# Designing a minibinder against a Bacillus acyl carrier protein

The target was an acyl carrier protein from the Bacillus cereus group, a member of a family of small proteins that carry acyl chains between enzymes. Its binding site combined helical surface with neighbouring loops, and set leucine, alanine and valine side chains among many acidic ones. The binder was a helical protein of 87 residues.

Target sequence: MNSIISEKISYKEVQEVLIAVIKKETYLDEVKLDSTLQNLDIDSLLFAEILVNVQNEFDQDIEIEKYLAKEVSSPTVKNVVEALYKALNV

Starting binder: SEEEEEEDLEEIEEIKEKLPDYLPRAGRLYEEGKISKTSFEAMLILEAGAEEALKKGSKKLVEFVKRLAKLLFEKVLKAEEEEEAEQ

Here is the predicted structure of the unmutated complex.
């Protein structure tokens, strides 16, 4: 009865999907995990589009707000990966 | 081209005309847990983006608004279809 665990989406898969979506939407050749959304020129409209695309890739609705730190003005790509991972594996 | 630009802006106007119908539908779906807060808030951002696209006419902004609108309207329609399939 214990240990029946649904398959989780891996951290690597979340990272790969997010980076691919960001590259597609921003037309950048490379996206570093340490870059902030502000450094990548990702405003709220573009970020909303990126998140909706990620939701579609995983065929799940994703609520990341409660997993993003409020202490920074602009999260890094890594921060977004971590928030997505937590939200997808609740 | 000028013809493409006119078609793009007409599409933005159509998106803006649809939003008063889609926003209450998305809000209900969000309250019932059928779409995420992310998706509902993106609808609000889309509304502001469509207004700005009409004012500025930026090709990049128009393109983002068109893509986001397609994703969000389809998400609302899919969620409503799933509700009906459950009946």

Every structure and every effect on binding described here came from computation, so each is a reasonable guess and none is a measurement.

In the starting model, binder helix 2 ran from target E63 and Q55 toward target L45, while helix 3 lay across target L46, E49 and V52. In each round, a script mutated the best design so far, called the parent, and the variant was compared with it. Mutations always refer to the binder.

## The binder's three helices

In round 1, E14→R was expected to leave the strength of the complex about unchanged. Position 14 lay in helix 1, and neither side chain made lasting contact with the target. A hydrogen bond involving the backbone appeared between binder K37 and target E63, without evident benefit. Added positive charge might seem to suit an acidic target, but this one was probably too distant to matter. The starting design remained the parent.

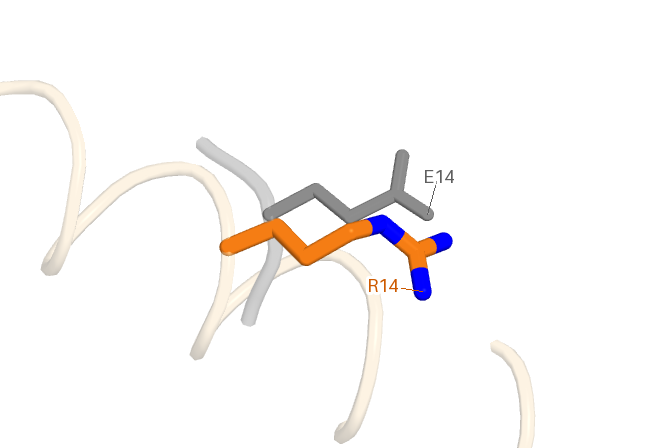
E14→R, with the old side chain in gray and the new one in orange; target residues, blue in these close-ups, are too distant to appear here. Only one of the repeated predictions is pictured each time, with dashes for its possible hydrogen bonds; the text follows the consensus of the predictions, so the two can differ.

In round 2, the sequence containing L71→D + K78→R was predicted to bind far more loosely, and was discarded. In the parent's helix 3, L71 rested against target V52 and K78 formed a salt bridge with target D59. The variant could not be placed reliably on the target. Arginine preserves a positive charge, whereas aspartate puts a negative one against a nonpolar surface, so L71→D was the likelier culprit, although the two were not separated.

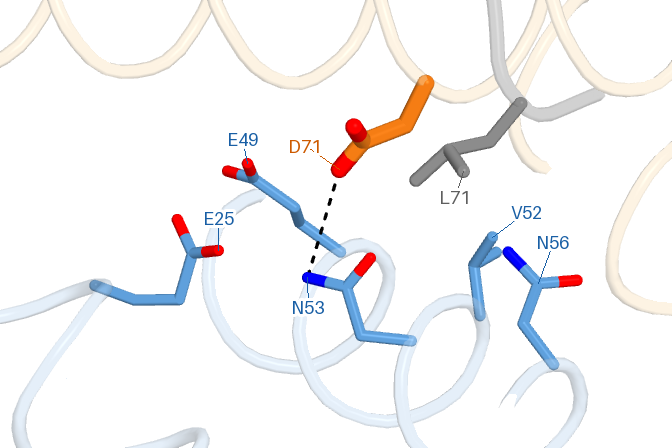
L71→D, shown with target E25, E49, V52, N53 and N56.

The round 3 variant, K37→N + I45→L, also bound far more weakly in the prediction and was dropped. Both positions were in helix 2, where K37 had lain against target E63 and I45 against target L45 and A48. No dependable arrangement of the complex emerged. Losing a long, positive side chain beside a glutamate could have hurt, as could reshaping the nonpolar contact, but neither could be blamed alone.

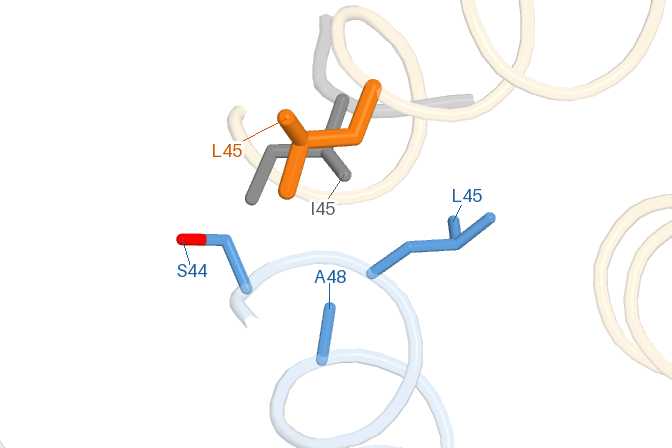
I45→L, shown with target S44, L45 and A48.

In round 4, R67→H was expected to weaken the complex greatly. From helix 3, R67 had formed salt bridges with target E25 and E49 while lying along the latter. With histidine, the binder's position became uncertain. Histidine is shorter and mostly uncharged at neutral pH, so it presumably could not span the glutamates or offset their charge. The parent kept R67.

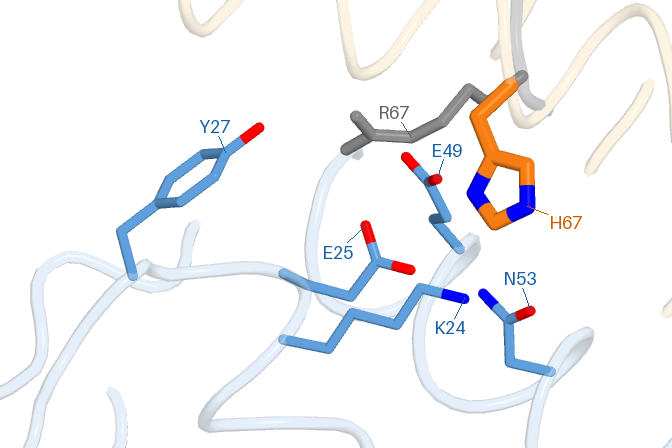
R67→H, shown with target K24, E25, Y27, E49 and N53.

## Around target L45 and V52

In round 5, the sequence containing I45→N + F64→R was predicted to bind more tightly, and became the parent. Binder I45 had packed against target L45 and A48, whereas the asparagine only grazed these and target S44. In helix 3, F64 had covered target L45 and L46. The arginine retained that packing, lay against target D43 in a salt bridge, and hydrogen-bonded to the backbone of target D41.

Elsewhere, binder K60 gained a salt bridge with target D41, and binder R67 a hydrogen bond to the backbone of target E25. Binder K75 exchanged its salt bridge with target D61 for a hydrogen bond to target N56. Arginine has a hydrocarbon stem and a charged tip, a plausible match for leucines bordered by aspartates, but the gain belonged to the two mutations together.

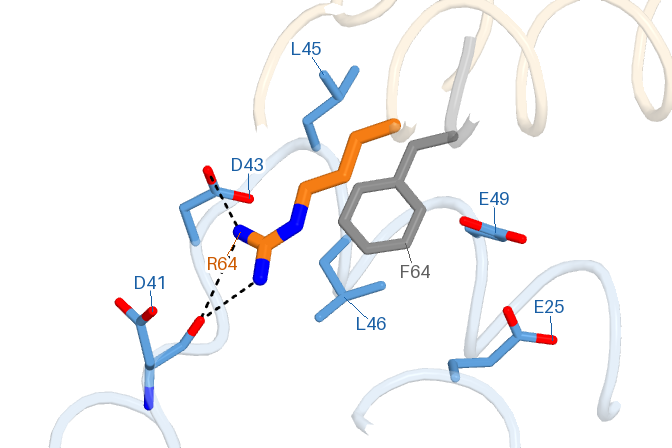
F64→R, shown with target E25, D41, D43, L45, L46 and E49.

The round 6 variant, S39→V, bound more strongly in the prediction and was carried forward. In helix 2, S39 had hydrogen-bonded to target Q55 in the starting model, but in the current parent it merely brushed target V52 and Q55. Valine did the same, so the contacts did not explain the gain. A nonpolar group may simply have suited the spot better than a hydroxyl without a steady target partner.

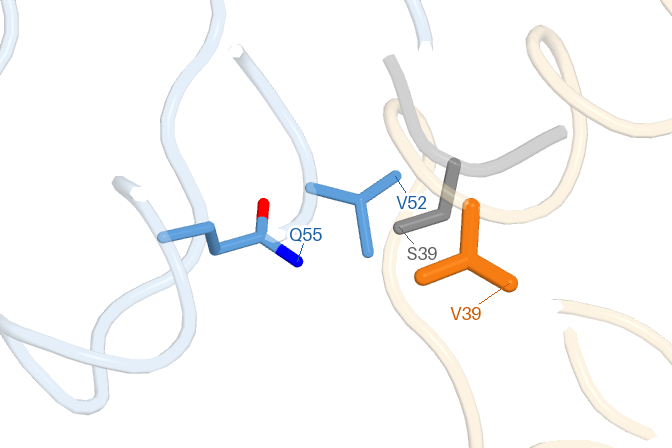
S39→V, shown with target V52 and Q55.

In round 7, R64→K was expected to weaken the complex greatly, and was rejected. Lysine kept the salt bridge with target D43 and the packing on target L45 and L46, and binder L68 gained contact with target L45. However, the hydrogen bond to the backbone of target D41 disappeared, along with the packing against D43. Charge alone was evidently insufficient. Arginine's flat guanidinium group, which donates hydrogen bonds in several directions, probably fitted this loop as lysine's amine could not.

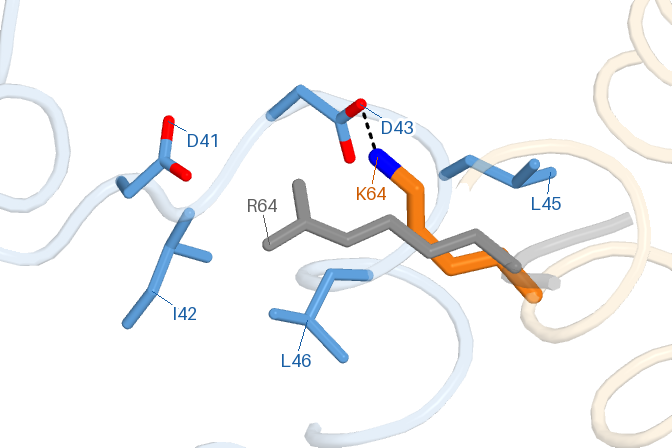
R64→K, shown with target D41, I42, D43, L45 and L46.

In round 8, the sequence containing L61→R was predicted to bind with much the same tightness, and the parent stood. This helix 3 leucine had only skimmed target D43 and L45, and the arginine skimmed L45 alone. Despite the nearby aspartate, no salt bridge formed, which suggested that a positive charge needed the proper geometry to help.

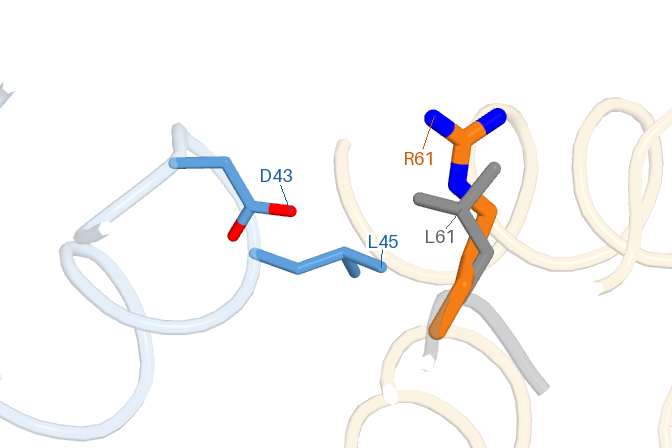
L61→R, shown with target D43 and L45.

## Along the faces of helices 2 and 3

The round 9 variant, L71→F, bound far more weakly in the prediction and was set aside. Leucine had packed against target V52, while phenylalanine left the complex without a well-defined arrangement. Both are hydrophobic, so the difficulty was probably shape: a larger, rigid ring may not have fitted between helix 3 and the target.

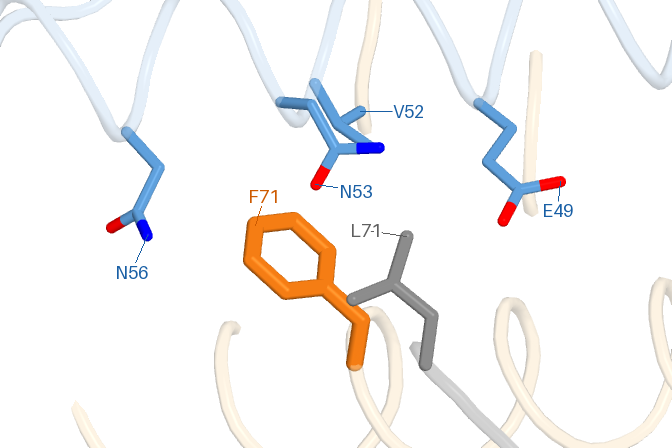
L71→F, shown with target E49, V52, N53 and N56.

In round 10, N45→S was expected to leave binding essentially unchanged, and N45 was retained. Both residues made only glancing contact with target L45 and A48, and the loss of packing between binder T38 and target Q55 carried no clear cost. The asparagine's amide thus seemed to supply nothing that serine could not replace.

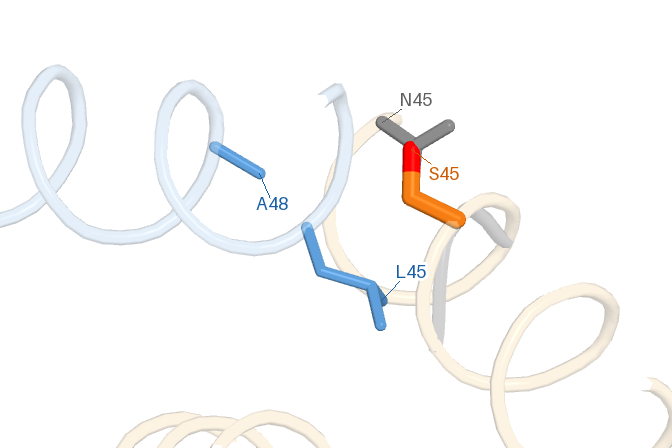
N45→S, shown with target L45 and A48.

In round 11, the sequence containing K60→S was predicted to bind far more loosely, and was discarded. From helix 3, K60 had formed a salt bridge with target D41, but serine had no stable contact. Binder R64 also lost its hydrogen bond to the D41 backbone and its packing on target D43 and L45. New contacts, from binder N45 to target S44 and binder L72 to target V52, did not compensate. The lysine apparently helped hold this end of the helix where R64 could engage the loop.

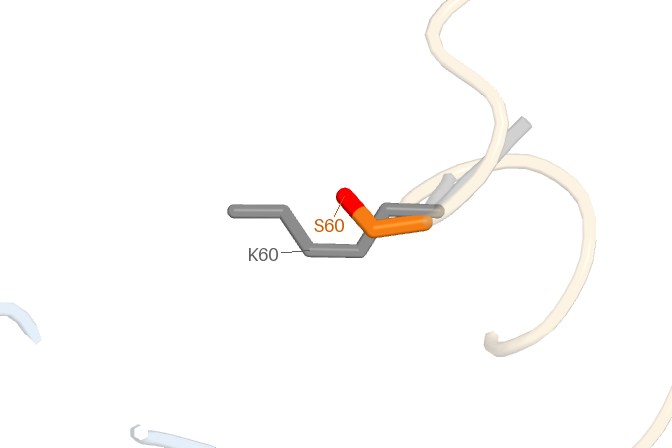
K60→S, with the old binder laid onto the new pose and no target residue near enough to be drawn.

The round 12 variant, L46→A + R67→E, bound far more weakly in the prediction and was dropped. Binder L46, in helix 2, had only lightly touched target L45, whereas R67 had engaged target E25 and E49 through salt bridges, packing and a backbone hydrogen bond. The variant found no convincing placement. A glutamate facing glutamates would be repelled, consistent with the need for positive charge suggested by R67→H, but L46→A could also have contributed.

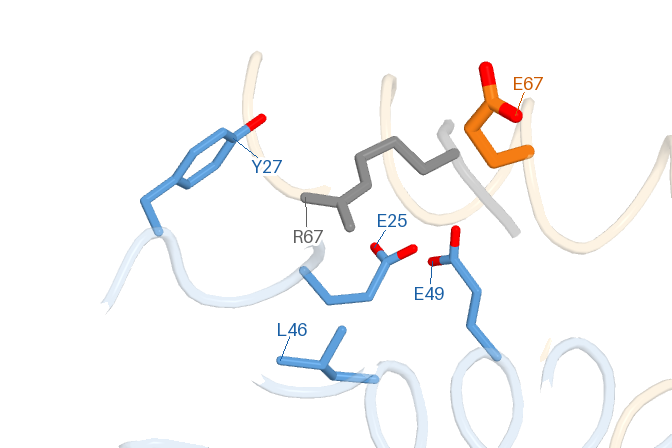
R67→E, shown with target E25, Y27, L46 and E49.

In round 13, L46→K was expected to weaken the complex greatly, and the parent was kept. The model no longer settled on a binding position, a result that the leucine's marginal contact with target L45 did little to explain. Binder L46 may have supported the packing of the binder's own helices, a role that neither lysine nor the earlier alanine would fill well.

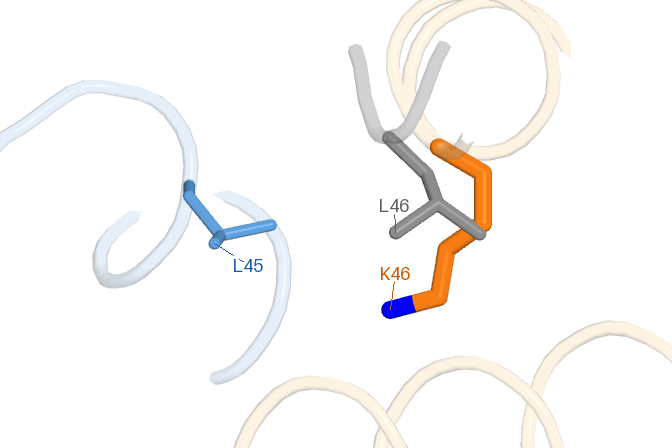
L46→K, shown with target L45.

## Around target Q55 and N56

In round 14, the sequence containing S36→G was predicted to bind more tightly, and became the parent. In the loop before helix 2, S36 had hydrogen-bonded to target Q55 and packed against target D61. Glycine barely reached D61, so direct contacts did not account for the gain. Glycine permits backbone angles that other residues disfavor, and may have eased the turn into the helix.

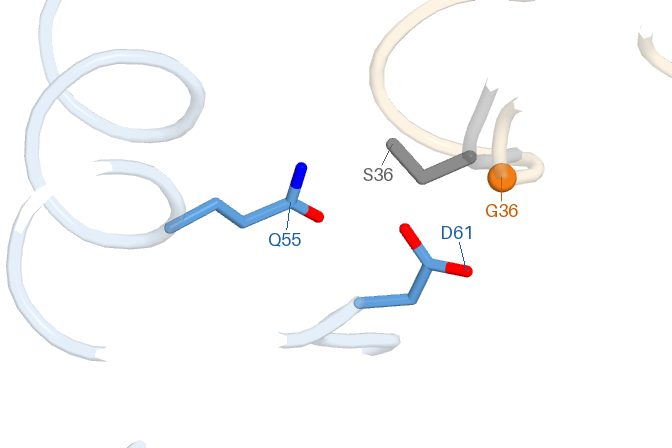
S36→G, shown with target Q55 and D61.

The round 15 variant, L71→T, bound far more weakly in the prediction and was rejected. In this parent, L71 packed against target E49 and V52, but threonine only brushed target V52 and N56. Binder R67 lost a hydrogen bond to target Y27 and binder L68 its packing on target A48, although binder N45 gained contact with A48. Threonine was probably too short and polar. Together with the aspartate and phenylalanine variants, this suggested that the position needed both leucine's shape and its hydrophobicity.

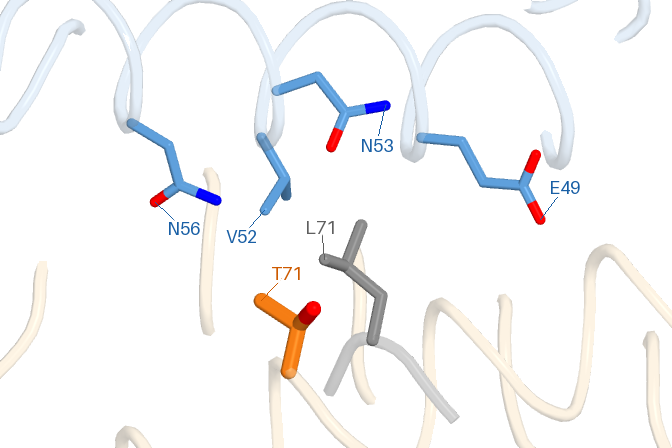
L71→T, shown with target E49, V52, N53 and N56.

In round 16, T38→H was expected to weaken the complex greatly, and was not kept. In helix 2, T38 had nestled against target L51 and Q55 and hydrogen-bonded to the backbone of target I62. Histidine gave no trustworthy model of the complex. Its ring was presumably too bulky for a space that suited threonine's methyl and hydroxyl groups.

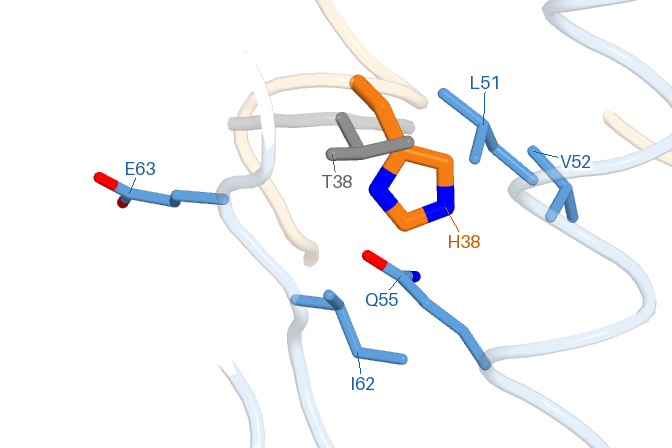
T38→H, with the variant laid onto the earlier design's pose, shown with target L51, V52, Q55, I62 and E63.

## What the target wants from a binder

The best design came from round 14 and carried S36→G + S39→V + I45→N + F64→R. It was predicted to bind far better than the starting design, and its interface was modelled with confidence.

Final binder: SEEEEEEDLEEIEEIKEKLPDYLPRAGRLYEEGKIGKTVFEAMLNLEAGAEEALKKGSKKLVERVKRLAKLLFEKVLKAEEEEEAEQ

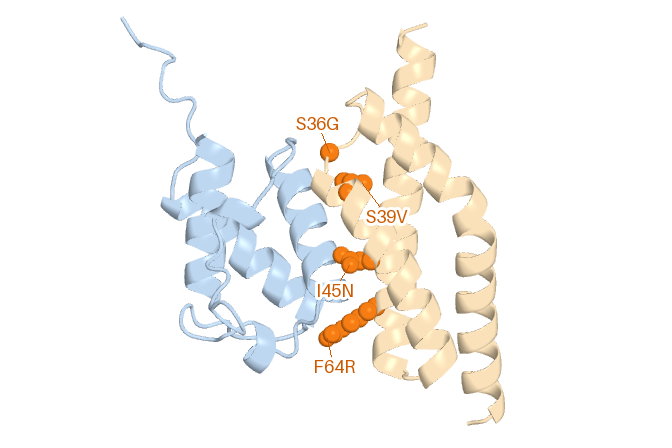
The whole final complex, with the target in pale blue, the binder in pale orange and side chains that differ from the start as orange spheres.

The predictions favored long, positive side chains on binder helix 3, placed to meet particular acidic residues: K60 at target D41, R64 at target D43 and the D41 backbone, and R67 between target E25 and E49. Beside these, they favored leucine at binder position 71, against target E49 and V52, and a compact threonine at position 38, against target L51, Q55 and the I62 backbone. Binder L68 on target A48 and E49, K37 on target E63 and K75 on target N56 completed the interface, though none was tested alone.

At the margins, the models preferred glycine at binder position 36, valine at 39 and leucine at 46, while accepting either asparagine or serine at 45. Arginine at 14 or 61, where it formed no salt bridge, brought no predicted benefit. The changes to avoid were shortening K60, replacing either R64 or R67, putting a charge at 46, enlarging T38, and making L71 bulkier or more polar.